The target is muconolactone Delta-isomerase from Actinomycetes.

Target sequence: MRFHVRMDVHLPPDLDPQTRDDLITTEKAYSQDLQRAGKWPHIWRIVGEYANFSVLDVESNDELHQILSALPLFPYMKIHVTPLATHPSDVNASP

Starting nanobody, numbered sequentially along its chain: EVQLVESGGGLVQAGGSLRLSCAASGSIGRLIVSRWYRQAPGKQRELVASIYSNGGTIYVDSVKGRFTISRDNAENTLYLQMNSLKPEDTAVYYCWDQYRLRGYKDYWGQGTQVTVSS

Folding the sequences together gives this model.
Amino acid sequence: MRFHVRMDVHLPPDLDPQTRDDLITTEKAYSQDLQRAGKWPHIWRIVGEYANFSVLDVESNDELHQILSALPLFPYMKIHVTPLATHPSDVNASP
Amino acid sequence: EVQLVESGGGLVQAGGSLRLSCAASGSIGRLIVSRWYRQAPGKQRELVASIYSNGGTIYVDSVKGRFTISRDNAENTLYLQMNSLKPEDTAVYYCWDQYRLRGYKDYWGQGTQVTVSS
Repeated sequence: MRFHVRMDVHLPPDLDPQTRDDLITTEKAYSQDLQRAGKWPHIWRIVGEYANFSVLDVESNDELHQILSALPLFPYMKIHVTPLATHPSDVNASP
Repeated sequence: EVQLVESGGGLVQAGGSLRLSCAASGSIGRLIVSRWYRQAPGKQRELVASIYSNGGTIYVDSVKGRFTISRDNAENTLYLQMNSLKPEDTAVYYCWDQYRLRGYKDYWGQGTQVTVSS
């Protein structure tokens, strides 16, 4: 099942710098592991914003929520999820 | 400097269970991420599972539901509980930790052999 996910990050400006760097480093490791596992096939920087457009490919709504809620930066995120279906005009979907 | 030592490997019949441990010692900083990797004969080393400092976990699909990664932060010990073992799980298993002390550094264990007989 594929989902478009927009993640906007709003870190507190007074967050301890070492805590902030640890969260960002952990977040990168977490997202890269999911990307290599095929669960997170696309991630793009939204130009000019501390935000991303992503596509996640998972087995269920519960798996998606589990992945998103376990993000190290989850407490500082606004997340918008749009479920996706196969489009009949997709050249890879079917004749 | 950190040293990682794996233990708990061995020979087991298919359907059996093993629990791997990885003890960290030395100048241990703040944990960032711990992982188990495995390398079967003639194959590349591959990720098995990760556990992150926030408690989040990731498993590769081939082990999901059968393996459980966990960590005792007080003892700086990483675990892999392996249930319903299959011959395809036969490999050398390696622990890997990333810590922050004066920068981010990662460390490898020496590996422990797991052999699953049919």

All structures and outcomes described here are computed predictions, and none has been measured in an experiment.

## Mutant 1: position 98

Changing Q to L at position 98, in the binder's CDR3, is predicted to improve binding. Both side chains only graze target T25, but binder R35 and Y52 gain hydrogen bonds to the backbone of target A29, while a few other contacts lapse. The nonpolar leucine may help by changing how the binder sits. This mutant becomes the reference, the design that further edits build on and are compared with.

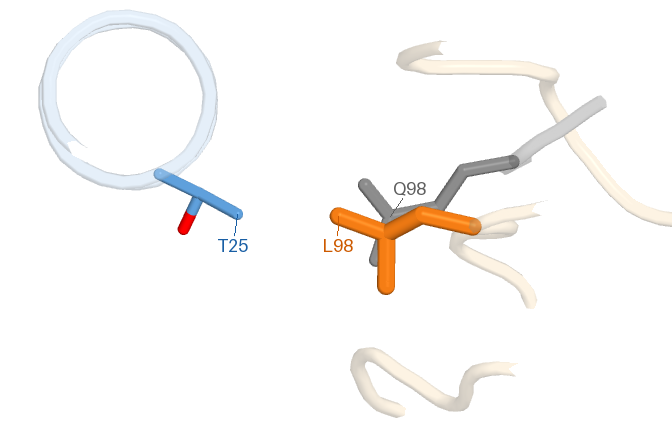
Q to L at position 98 beside target T25, with the old side chain gray, the new one orange and the target residue blue. Each close-up shows one of several predicted models, with close polar atoms joined by dashes; the text follows the consensus of the predictions, so the two can differ.

## Mutant 2: positions 35 and 100

With R to Y at position 35 in CDR1 and R to T at position 100 in CDR3, predicted affinity falls. In the reference, these arginines form salt bridges with target D33 and D22, respectively. Without them the binder adopts a different pose, with its Y35 against target Q66 and A70. The charges probably help orient it, though their contributions cannot be separated.

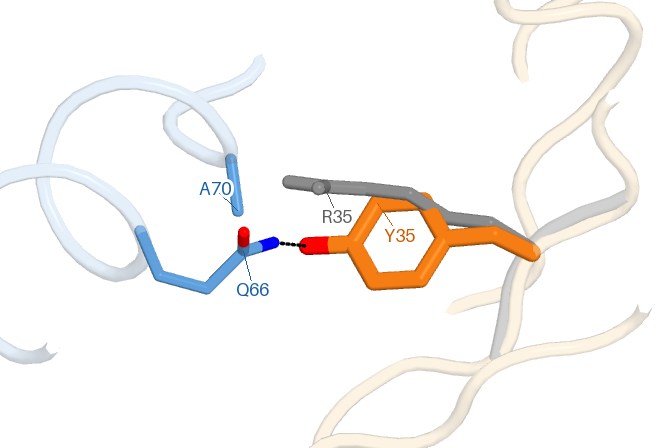
R to Y at position 35 near target Q66 and A70, with the old binder laid onto the new pose.

## Mutant 3: positions 32 and 100

Combining I to E at position 32 in CDR1 with R to S at position 100 is predicted to impair binding severely. Binder I32 normally rests on target T26, and R100 holds target Q18 and D22, but the mutant cannot be placed reliably. Removing a positive charge and adding a negative one near an aspartate is a plausible cause.

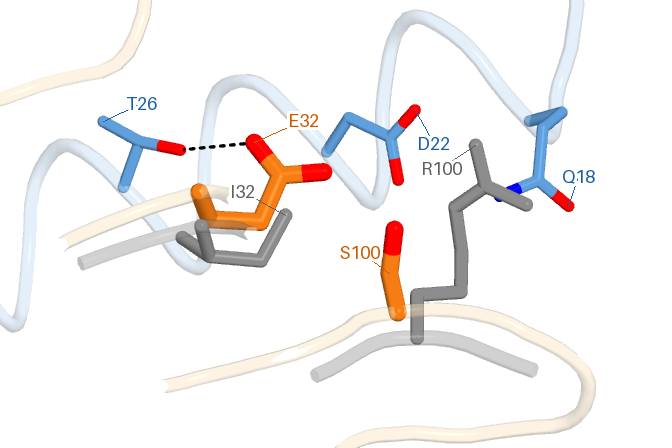
I to E at position 32 and R to S at position 100, with target Q18, D22 and T26.

## Mutant 4: position 102

Predicted affinity is about unchanged by R to D at position 102. Neither residue at this CDR3 site keeps a contact with the target, which may be why a charge reversal is tolerated. The edit is not kept.

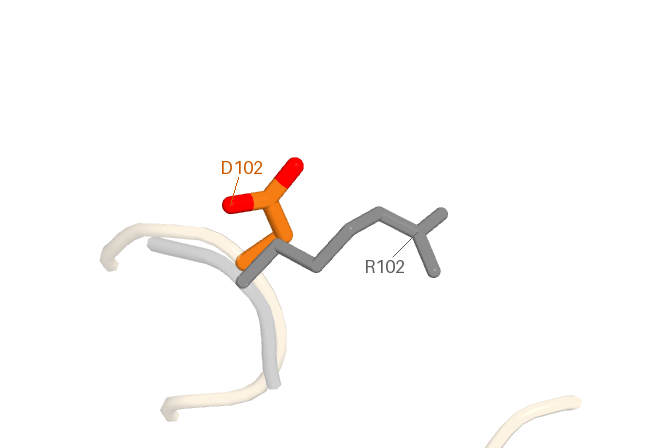
R to D at position 102, with no target residue close enough to draw.

## Mutant 5: positions 30 and 56

The mutant with R to I at position 30 in CDR1 and G to S at position 56 in CDR2 comes out behind in the prediction. Isoleucine cannot replace the arginine's salt bridge to target D22, and position 56 makes no lasting contact before or after. The lost bridge is the likelier cause, though neither edit is tested alone.

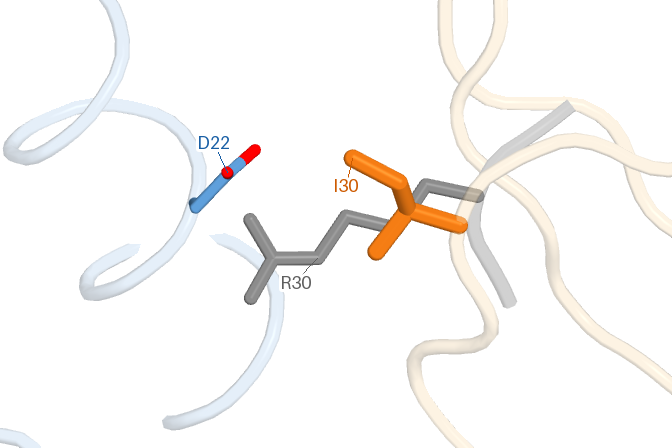
R to I at position 30, beside target D22.

## Mutant 6: position 59

Editing Y to F at position 59 leaves predicted binding about level. Both rings in this CDR2 position merely brush target A37, so the hydroxyl seems dispensable. The reference keeps tyrosine.

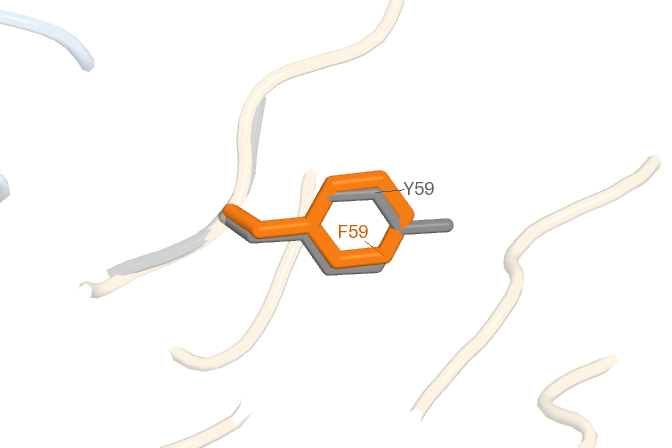
Y to F at position 59, with no target residue close enough to draw.

## Mutant 7: position 53

Predicted affinity rises with S to P at position 53, in CDR2. Neither residue steadily touches the target, so contacts do not explain the gain. Proline restricts the backbone and may stabilize the loop carrying binder Y52, which lies against target T26, A29 and Y30. P53 joins L98 in the reference.

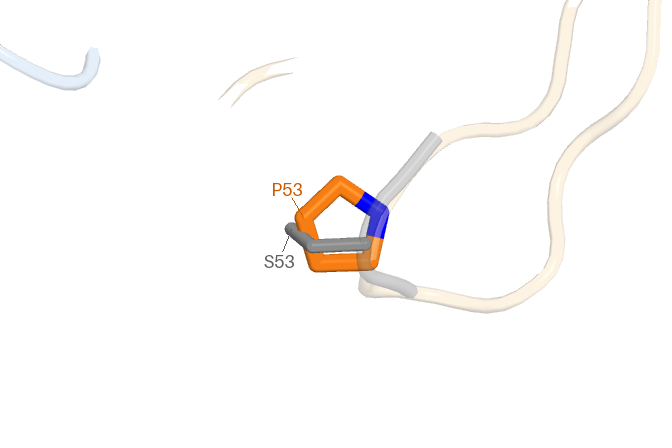
S to P at position 53, with no target residue close enough to draw.

## Mutant 8: position 98

Changing L to Y at position 98 is predicted to impair binding. Tyrosine packs against target T25, which leucine hardly reaches. More contact is evidently not enough, and the bulky ring may fit this spot less comfortably.

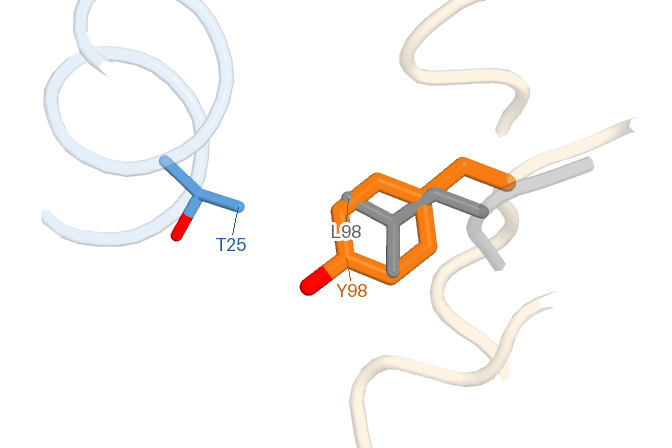
L to Y at position 98, beside target T25.

## Mutant 9: positions 30 and 98

With R to S at position 30 and L to Q at position 98, predicted affinity falls. Serine gives up the salt bridge to target D22. Glutamine still skims target T25, but the hydrogen bond from binder R35 to target A29, gained in mutant 1, disappears. Both edits may contribute.

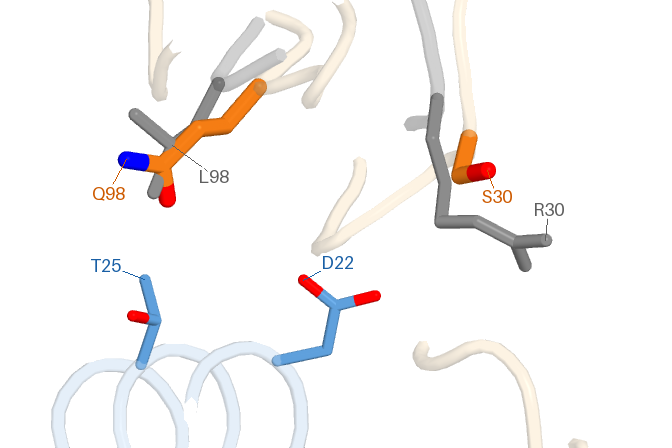
R to S at position 30 and L to Q at position 98, with target D22 and T25.

## Mutant 10: position 30

The edit R to K at position 30 roughly ties with the reference in the prediction. Lysine preserves the salt bridge to target D22, suggesting that positive charge matters more here than side-chain shape. Arginine stays.

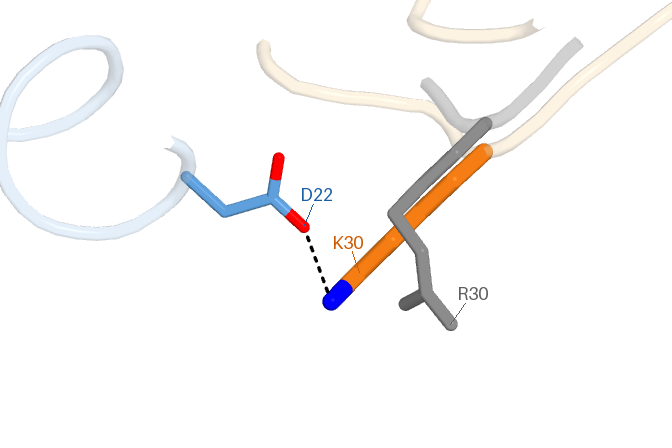
R to K at position 30, beside target D22.

## Mutant 11: positions 58 and 100

Pairing I to L at position 58 in CDR2 with R to Y at position 100 is predicted to impair binding. Isoleucine lies against target Y30, D33 and L34, whereas leucine misses Y30. The new tyrosine keeps a hydrogen bond to target Q18 but cannot form the salt bridge to D22. Either loss could matter.

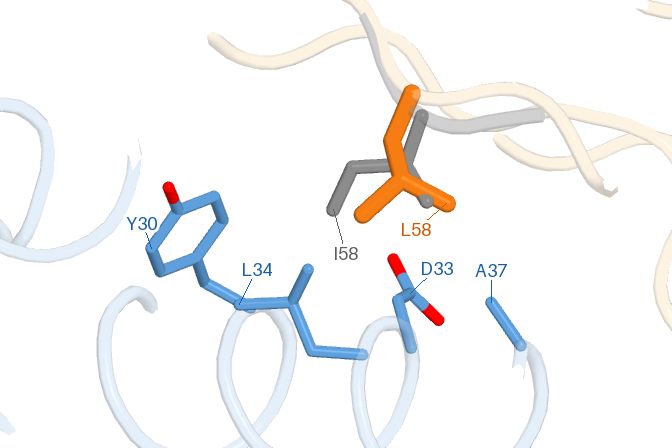
I to L at position 58, with target Y30, D33, L34 and A37.

## Mutant 12: position 98

Predicted affinity falls sharply with L to V at position 98. The shorter valine loses even the light touch on target T25, and binder R100 loses its hydrogen bond to target Q18. Since glutamine and tyrosine also trail leucine, this position seems to need a particular shape as well as nonpolar character.

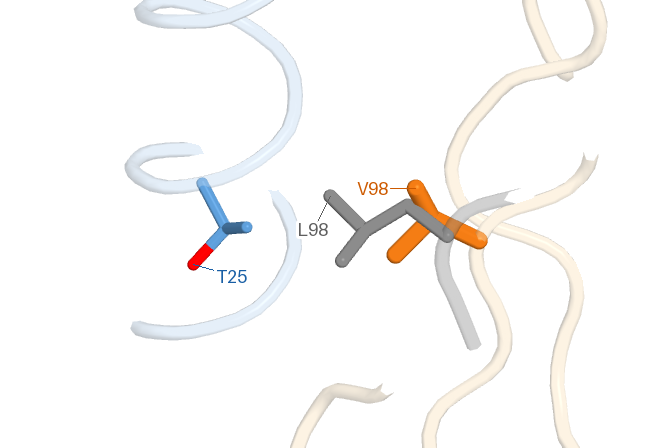
L to V at position 98, beside target T25.

## Mutant 13: position 104

With Y to D at position 104, in CDR3, the mutant comes out far behind in the prediction. Tyrosine packs against target D21, D22 and T25 and hydrogen bonds to the first two. With aspartate, no reliable binding arrangement emerges, probably because the ring is gone and a negative charge faces two acidic residues.

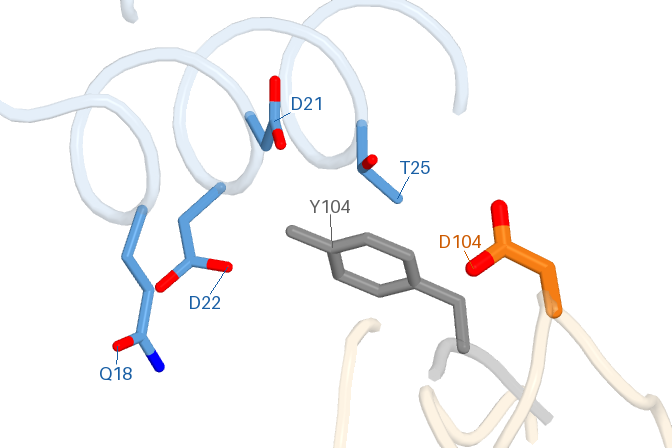
Y to D at position 104, with target Q18, D21, D22 and T25.

## Mutant 14: positions 30 and 98

Together, R to K at position 30 and L to F at position 98 lower predicted affinity. Lysine retains the bridge to target D22 and is neutral alone, which points to phenylalanine. Like tyrosine, it presses on target T25, and here binder R100 loses its hydrogen bond to target Q18. An aromatic ring may disturb the surrounding CDR3 loop.

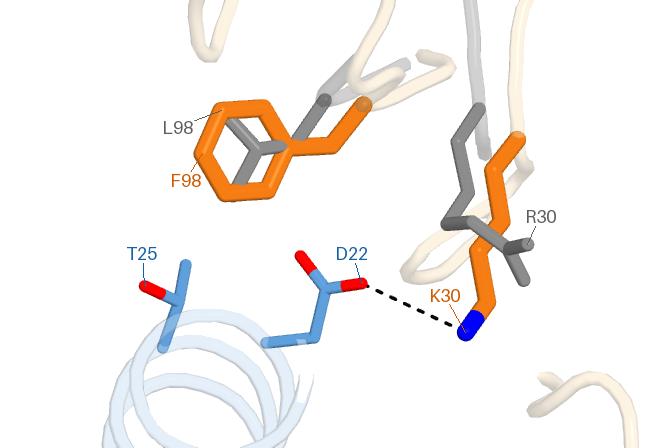
R to K at position 30 and L to F at position 98, with target D22 and T25.

## Mutant 15: position 58

On its own, I to L at position 58 is predicted to impair binding greatly. As in mutant 11, leucine misses target Y30, and binder Y52 loses its hold on target T26 and A29. Isoleucine's branching appears to support this whole patch. Because the double mutant suffers less, its decline cannot be pinned on the edit at position 100.

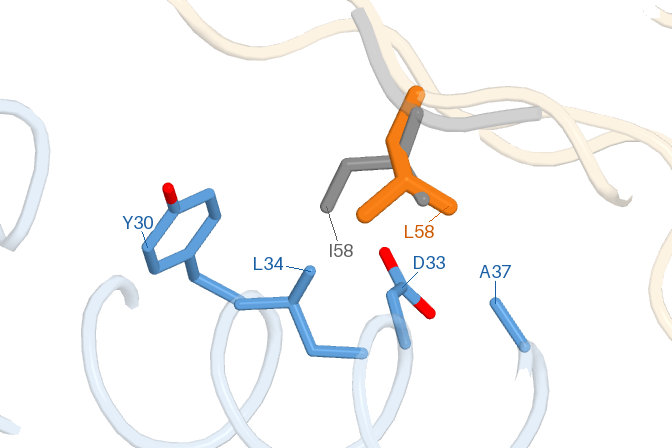
I to L at position 58, with target Y30, D33, L34 and A37.

## Mutant 16: position 58

Predicted affinity falls with I to H at position 58. Histidine keeps contact with target D33 but loses Y30 and L34, while binder Y52 again lets go of target A29. A flat, polar ring seems a poor substitute against these largely nonpolar side chains.

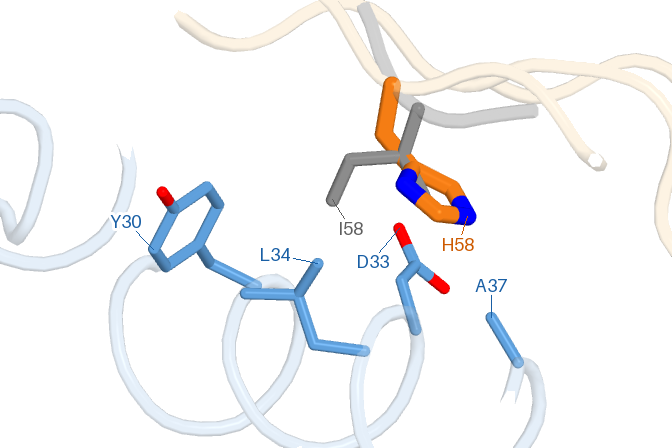
I to H at position 58, with target Y30, D33, L34 and A37.

## Mutant 17: positions 32 and 56

The mutant with I to L at position 32 and G to A at position 56 comes out ahead in the prediction. Leucine trades packing against target T26 for D22 and T25, and alanine's methyl group just reaches target Y30 and A70. Binder N54 also regains a hydrogen bond to the backbone of target A70, and binder K64 a salt bridge to target E63. Neither edit can be credited alone, and both enter the reference.

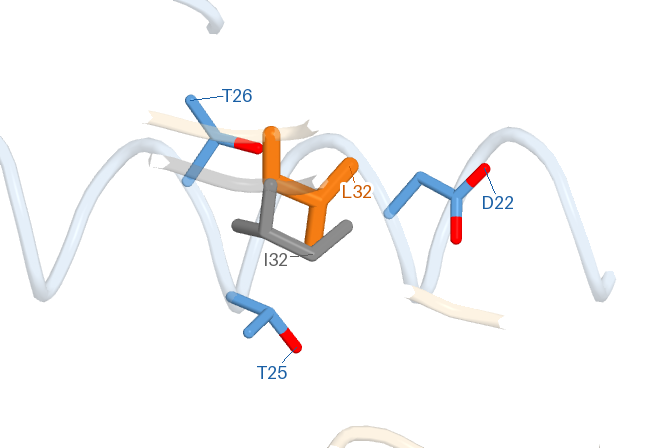
I to L at position 32, with target D22, T25 and T26.

## Mutant 18: position 56

Changing A to W at position 56 is predicted to impair binding. Tryptophan replaces alanine's faint contacts with packing against target Y30, Q66 and A70 and a hydrogen bond to Y30. However, binder N54 loses its bond to target A70, and binder Y52 its packing against target A29. The large ring may crowd its neighbors.

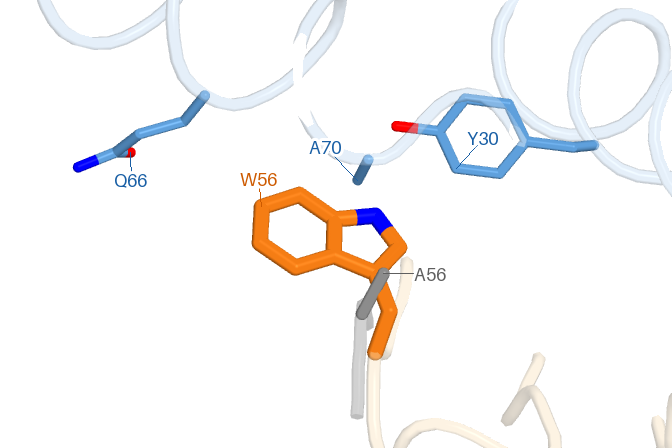
A to W at position 56, with target Y30, Q66 and A70.

## Mutant 19: position 104

With Y to W at position 104, predicted affinity falls. Tryptophan still rests on target T25 but loses tyrosine's packing and hydrogen bonds at target D21 and D22. This site apparently depends on tyrosine's size and hydroxyl as well as its aromatic surface.

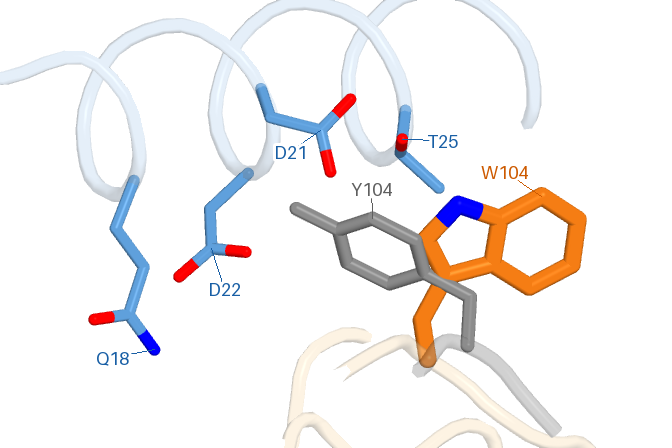
Y to W at position 104, with target Q18, D21, D22 and T25.

## What the predictions favor

The best design is mutant 17, far ahead of the start in predicted binding and with a confidently modelled interface. It carries I to L at position 32, S to P at position 53, G to A at position 56 and Q to L at position 98.

Final sequence: EVQLVESGGGLVQAGGSLRLSCAASGSIGRLLVSRWYRQAPGKQRELVASIYPNGATIYVDSVKGRFTISRDNAENTLYLQMNSLKPEDTAVYYCWDLYRLRGYKDYWGQGTQVTVSS

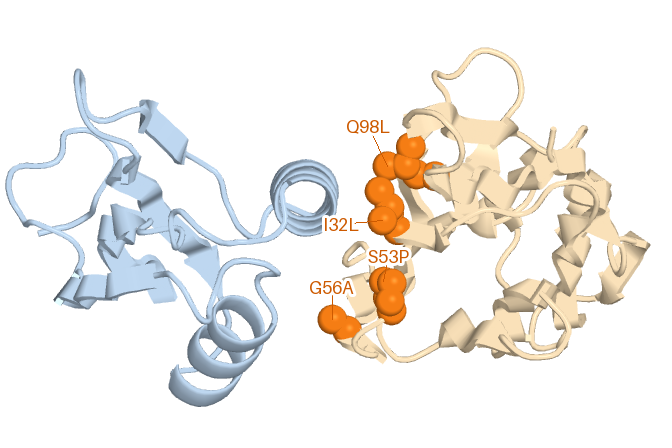
The final complex, with the target pale blue, the binder pale orange and side chains that differ from the start as orange spheres.

The predictions favor a binder that meets this helical, acidic surface with positive charges and hydrogen bond donors. Around target D22, that means arginine or lysine at binder position 30 and tyrosine at 104, alongside R100, which is never edited alone. Target D33 is held by binder R35, S50 and Y52.

At the nonpolar sites, shape appears to count for more than bulk. The favored binder residues are isoleucine at 58, leucine at 98, proline at 53 and, as a pair, leucine at 32 with alanine at 56. The predictions argue against acidic residues near target D21 and D22, stripping away the salt bridges, and large rings at binder positions 56 and 98. Even conservative edits, to leucine at 58 or valine at 98, carry a large predicted cost.